# Designing a nanobody against a Chryseobacterium carrier domain-containing protein

The target is a carrier domain-containing protein from Chryseobacterium sp. JM1, or possibly one domain of it. The binding site is mostly helical, with some loop residues, and mixes hydrophobic and polar side chains.

Target sequence: MIPSFYVELENIPLTHNGKIDREKLPEISSSDLIKKEYIAPTTDLEKQLVEIWEEILGIGNIGITDNFFELGGNSMNVIRIIGEIQNKMGKLINVGTFLEAPTITELVLVINTLDSGEKKVFKTII

Starting nanobody: EVQLQASGGGLVQAGGSLRLSCAASRSIRAFLLFGWYRQAPGKQRELVASIDIDDKIFYPDSVKGRFAISRDNAENTVYLQMNSLKPEDTAVYYCNTISRNFEEFWGQGTQVTVSS

Modelled complex:
Amino acid sequence: MIPSFYVELENIPLTHNGKIDREKLPEISSSDLIKKEYIAPTTDLEKQLVEIWEEILGIGNIGITDNFFELGGNSMNVIRIIGEIQNKMGKLINVGTFLEAPTITELVLVINTLDSGEKKVFKTII
Amino acid sequence: EVQLQASGGGLVQAGGSLRLSCAASRSIRAFLLFGWYRQAPGKQRELVASIDIDDKIFYPDSVKGRFAISRDNAENTVYLQMNSLKPEDTAVYYCNTISRNFEEFWGQGTQVTVSS
């Protein structure tokens, strides 16, 4: 008899581009995974960032509250994302700042702070 | 804390080459990532090269094919070889690193001036 655990694990573990966690998910903590919600991008900046993340991570349907590292992102992915933001928007996000703000919602806030003319001397002190 | 010492800048004619060095005060194997950045007068700082602990490398389009980053773990040094230099490469160049604890450290800059 096959248990219906896939209902409790949610069908969400199957990504739209076939990126499967192949049983890496601990079945005991599946309730933590079920609480993840997909929040679609709505602003132009959010949509741009989702496109960049999706291209670099090779997965689809990234929500704006999804954690970059939980999606399987690594340090070189961070650099490529920062590089694409620099290429497309002319803005440099520090790697350390990205690591402390690993969702698109948080990254939008970082980028908007850069638009307000933040002084680099203040950040160096901190 | 780590200190980073960037050196190797100077004046060079367009089409020329320079090699920058970033010497670390500690083993560079302790760090996730090294990067080279540059800032020209009146412009925002920009990333120009990076290398991670697994030797994976990134270059933005502006320098791809002309710049090469490398590291020497025995010398605790990261290098930036800059070839086919253009006047628009004129800037102060900075190195930085990110520790495994996600702390960011910056070296002082070294001036690169490319004359036409």
């Amino acid at each position: 008899m096959i248990p219906s655990f896939y209902v409790e694990l949610e069908n969400i573990p199957l990504t739209h581009n076939g990126k499967i966690d192949r049983e890496k998910l601990p079945e005991i903590s599946s309730s933590d995974l079920i609480k993840k919600e997909y929040i679609a991008p709505t602003t132009d900046l959010e949509k741009q960032l989702v496109e960049i993340w999706e291209e670099i991570l090779g997965i689809g349907n990234i929500g704006i509250t999804d954690n970059f590292f939980e999606l399987g992102g690594n340090s070189m992915n961070v650099i490529r994302i920062i590089g694409e933001i620099q290429n497309k928007m002319g803005k440099l996000i520090n790697v350390g700042t990205f690591l402390e703000a690993p969702t698109i919602t948080e990254l939008v806030l970082v980028i908007n702070t850069l638009d307000s003319g933040e002084k680099k001397v203040f950040k160096t002190i901190i | 804390e780590v200190q980073l010492q960037a050196s190797g800048g100077g004046l060079v004619q367009a089409g020329g080459s320079l090699r920058l060095s970033c010497a670390a005060s500690r083993s560079i194997r302790a760090f996730l990532l090294f990067g080279w950045y540059r800032q020209a007068p009146g412009k925002q700082r920009e990333l120009v090269a990076s290398i991670d602990i697994d030797d994976k490398i990134f270059y933005p389009d502006s320098v791809k094919g002309r710049f090469a980053i490398s590291r020497d773990n025995a010398e605790n040094t990261v290098y930036l070889q800059m070839n086919s230099l253009k006047p628009e490469d004129t800037a102060v160049y900075y190195c930085n690193t990110i520790s495994r604890n996600f702390e960011e450290f910056w070296g002082q800059g070294t001036q690169v001036t490319v004359s036409s």

Numbering runs sequentially along each chain and follows no antibody scheme. All structures and binding effects here come from computation rather than experiment. Each variant is made from, and compared with, the best design so far, called the incumbent.

1. What does D52E/F102M do to the starting design? Predicted affinity falls sharply. In the incumbent, D52 in CDR2 rests against target M76, and F102 in CDR3 against target L99. The variant lengthens the acid and trades the ring for a flexible chain. It cannot be placed reliably on the target, and either substitution could be responsible.

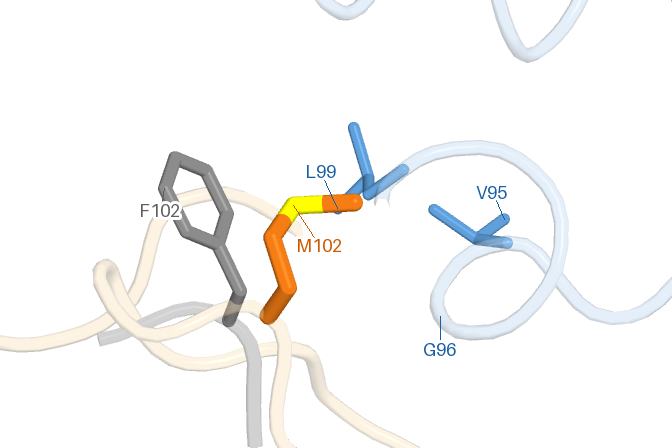
F102M, laid onto the earlier pose near target V95, G96 and L99, with the old side chain gray, the new one orange and target residues blue. Each close-up shows one of several predicted models, with close polar atoms joined by dashes; the description keeps to bonds found in a majority of the models.

2. How does F58E in CDR2 fare? Predicted affinity is much lower. The incumbent's phenylalanine lies across target I79, R80 and G83, whereas the variant has no dependable pose. Glutamate could in principle pair with R80, but this helical surface probably needs the broad cover of a ring.

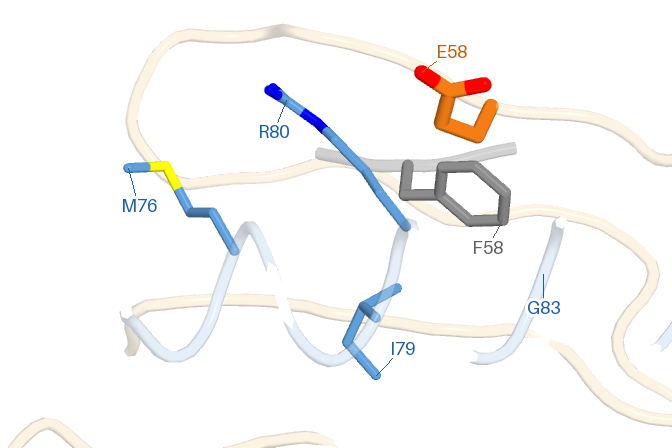
F58E beside target M76, I79, R80 and G83.

3. What follows from E104N in CDR3? Predicted affinity falls steeply. Binder E104 sits against target N94, and the shorter, neutral asparagine leaves the complex uncertain. Reach or charge may matter, but the contacts cannot say which.

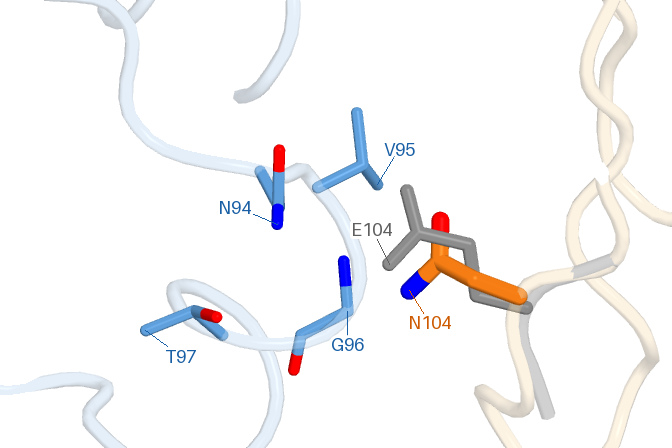
E104N, laid onto the earlier pose near target N94, V95, G96 and T97.

4. Does the CDR3 substitution I98L make a difference? Predicted affinity rises, and this variant becomes the incumbent. Isoleucine touches target V95; leucine keeps that contact and also reaches target L99. Binder E104 gains a hydrogen bond to the backbone of target G96. Moving the side chain's branch outward seems to fit this hydrophobic patch better.

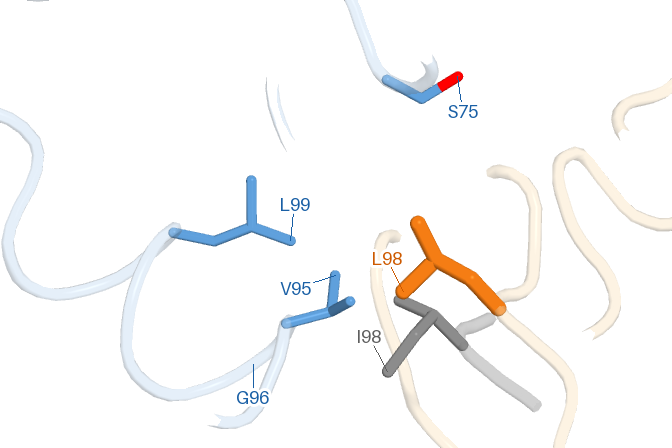
I98L with target S75, V95, G96 and L99.

5. What happens with S50R in CDR2? Predicted affinity is far lower. The small serine sits against target I79, and no reliable arrangement emerges with arginine. A long, positive side chain may crowd that spot or be repelled by target R80.

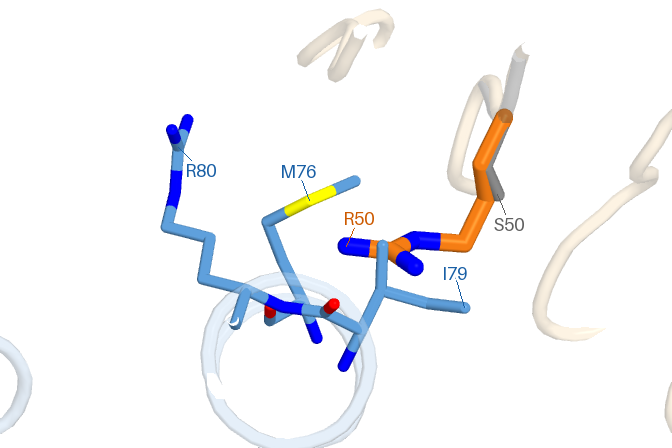
S50R, laid onto the earlier pose near target M76, I79 and R80.

6. How does the CDR2 pair D52E/F58V compare? It brings a large fall in predicted affinity. The incumbent's D52 meets target M76 and its F58 covers target I79, R80 and G83, while the variant's placement is uncertain. Valine may be too small to replace the ring, but neither substitution is tested alone.

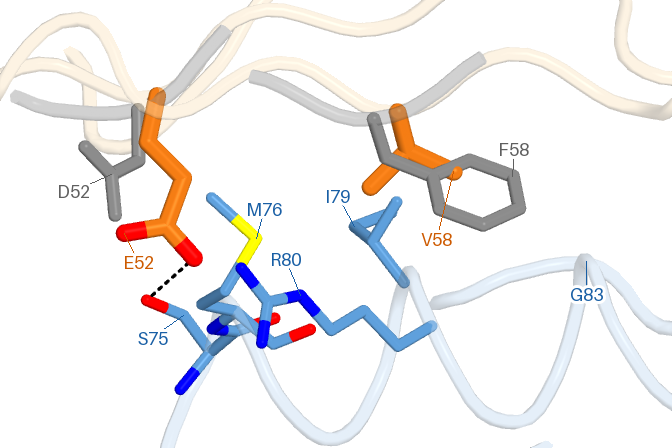
D52E/F58V with target S75, M76, I79, R80 and G83.

7. What is the effect of L32T in CDR1? Predicted affinity falls. Leucine and threonine both only graze target S75, so the contacts do not explain the loss. The smaller, more polar residue might support the loop less well.

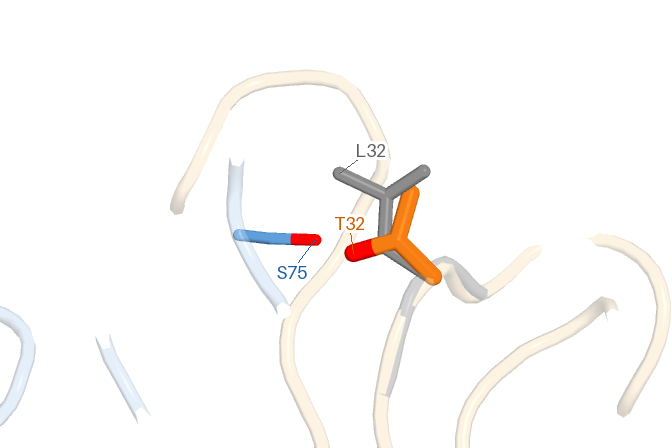
L32T near target S75, with the old binder laid onto the new pose.

8. What does F58Y do? Predicted affinity is higher, and F58Y joins I98L in the incumbent. Tyrosine preserves the ring's contacts with target I79, R80 and G83 and adds a hydrogen bond to target N87. Unlike glutamate or valine, it apparently supplies both a flat packing surface and a well-placed polar tip.

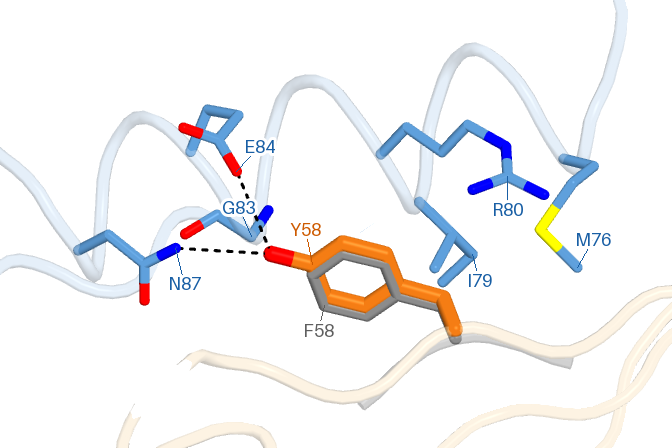
F58Y with target I79, R80, G83, E84 and N87.

9. How does L33V in CDR1 perform? Predicted affinity is lower, so the incumbent stays. Leucine spans target S75 and I79, while the shorter valine holds only I79. Binder L32 picks up target S75, and binder Y58 hydrogen-bonds to the backbone of target E84. However, binder S50, K56 and L98 lose their packing against target I79, M76 and L99, respectively, and here the losses seem to outweigh the gains.

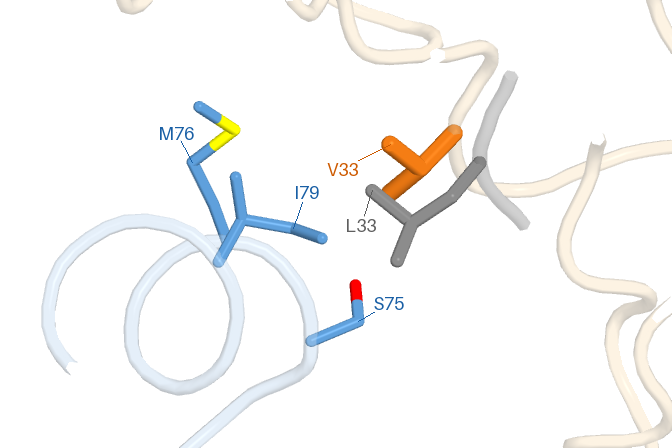
L33V beside target S75, M76 and I79.

10. What comes of I57V in CDR2? Predicted affinity is essentially unchanged, and the substitution is not kept. Isoleucine only brushes target M76 and R80, and valine only R80. Binder K56 also stops packing against target M76, which suggests that this contact contributes little.

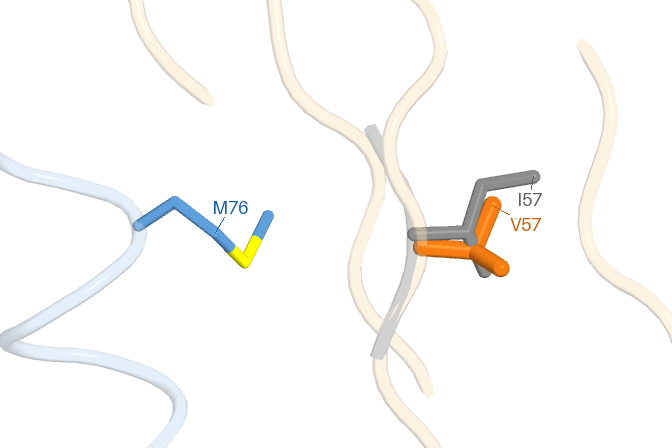
I57V near target M76.

11. What happens when L33T/I51F alters CDR1 and CDR2 together? Predicted affinity falls a long way. The nanobody shifts on the target, and threonine merely skims target S75 and I79, where leucine is well seated. Neither residue at binder position 51 makes lasting target contact. Lost hydrophobic packing at 33, disruptive bulk at 51, or both could be the cause.

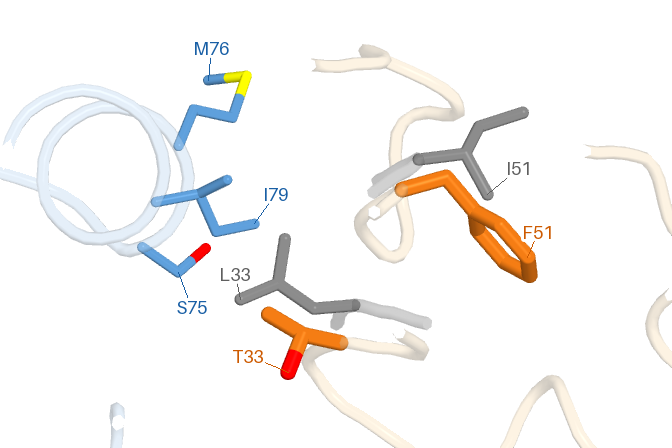
L33T/I51F with target S75, M76 and I79.

12. Where does D52A/E104Y leave the design? Its predicted affinity is much lower. In the incumbent, D52 touches target M76, while E104 rests on target V95 and hydrogen-bonds to the backbone of target G96. Replacing both acids yields no trustworthy pose. Alanine may be too short or tyrosine too bulky, but their effects cannot be separated.

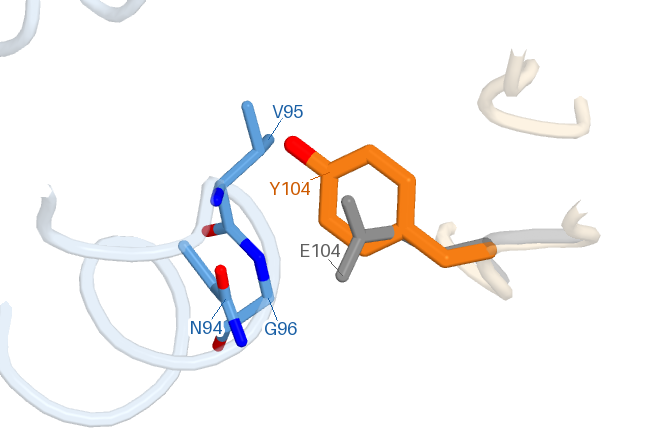
E104Y, laid onto the earlier pose near target N94, V95 and G96.

13. How does L33V/F102W fare? Predicted affinity rises, and both substitutions enter the incumbent. Where phenylalanine meets only target L99, tryptophan also reaches target F69, N74, S75 and V78. Binder V33 holds target S75 and I79, and binder L32 gains target S75, although binder S50, K56 and L98 lose the same contacts as in variant 9. Since L33V alone lowers predicted affinity on the same background, the gain probably comes from tryptophan's larger ring system, by itself or in cooperation with valine.

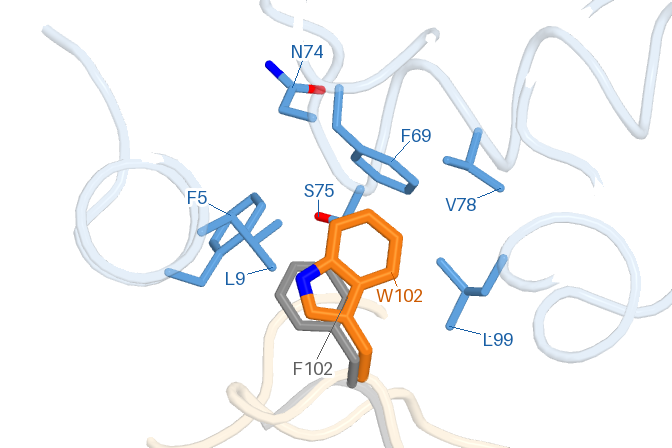
F102W with target F69, N74, S75, V78 and L99, the old binder laid onto the new pose.

14. What is the result of V33Y? Predicted affinity is far lower. Tyrosine retains valine's contact with target I79 but loses target S75. Leucine and valine can each reach both, so a large ring with a polar tip is probably a poor fit for this space.

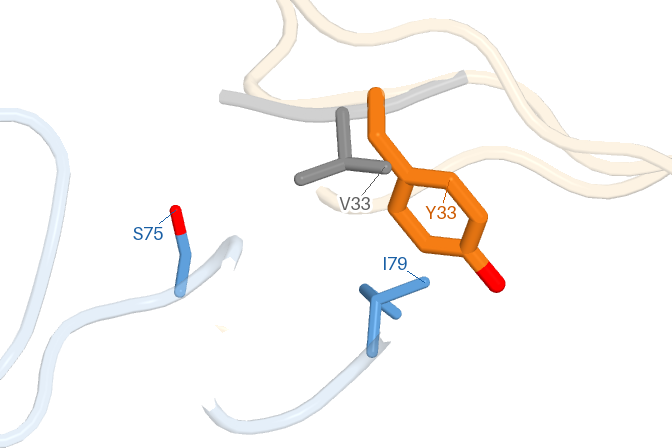
V33Y beside target S75 and I79.

15. How does K56A/W102Y compare with the incumbent? Predicted affinity falls. At binder position 56 in CDR2, lysine and alanine alike make only glancing contact with target M76 and R80. Tyrosine at 102 keeps target L99 but gives up target F69, N74, S75 and V78. That smaller footprint is a plausible cause, though an effect of K56A cannot be excluded.

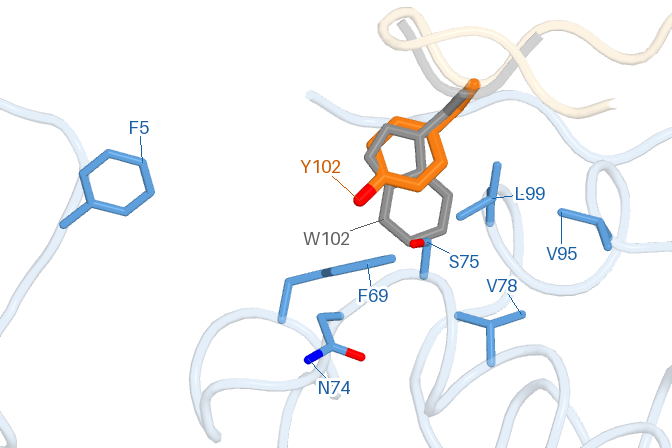
W102Y with target F69, N74, S75, V78 and L99.

16. What does F31L in CDR1 do? Predicted affinity is lower, and the incumbent stands. Neither side chain touches the target consistently, and a new contact between binder Q44 and target L92 does not explain a loss. Phenylalanine may help shape the loop from within.

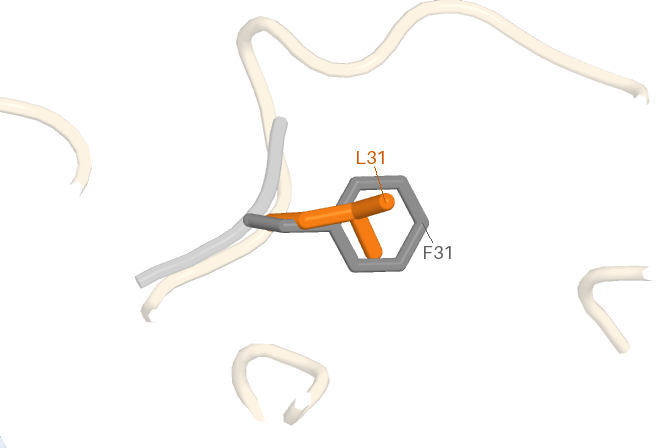
F31L, with no target residue close enough to be drawn.

The best design overall is variant 13, which carries L33V/F58Y/I98L/F102W. Its predicted affinity is far higher than the starting nanobody's, and its interface is modelled with confidence.

Final nanobody: EVQLQASGGGLVQAGGSLRLSCAASRSIRAFLVFGWYRQAPGKQRELVASIDIDDKIYYPDSVKGRFAISRDNAENTVYLQMNSLKPEDTAVYYCNTLSRNWEEFWGQGTQVTVSS

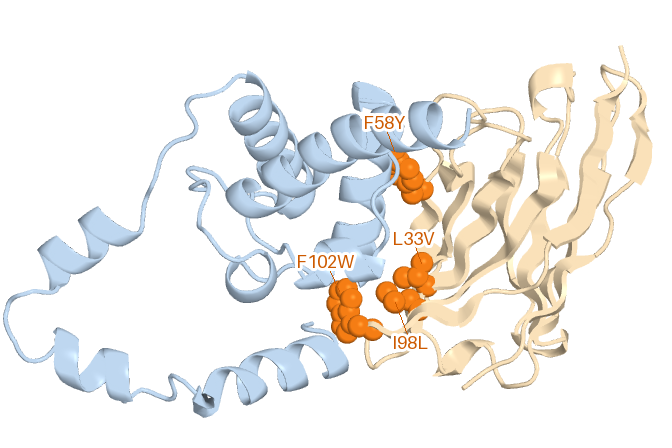
The final complex, with the target pale blue, the binder pale orange and side chains that differ from the start as orange spheres.

For this target, the predictions favor two aromatic anchors on the binder. Tryptophan at 102 spreads across target F69, N74, S75, V78 and L99. Tyrosine at 58 lies against target R80 and G83, and in the final model it hydrogen-bonds to target E84 and N87 and to the backbone of G83 and E84.

They also favor aliphatic side chains at two supporting positions: leucine at 98 against target V95, and leucine or valine at 33 against target S75 and I79, with valine favored only alongside W102. The binder's acids are best retained, D52 against target M76 and E104 against target V95, although D52 is never changed alone. The framework completes the interface, with binder Y37, Q44 and R45 meeting target L92, and binder L47 and D61 forming backbone hydrogen bonds with target Q86 and N87, respectively.

The predictions argue against removing the ring at binder position 58, shrinking the one at 102, or placing arginine at 50, tyrosine at 33 or asparagine at 104. They also favor keeping binder F31 and L32, since replacing even a residue with little direct contact can lower predicted affinity.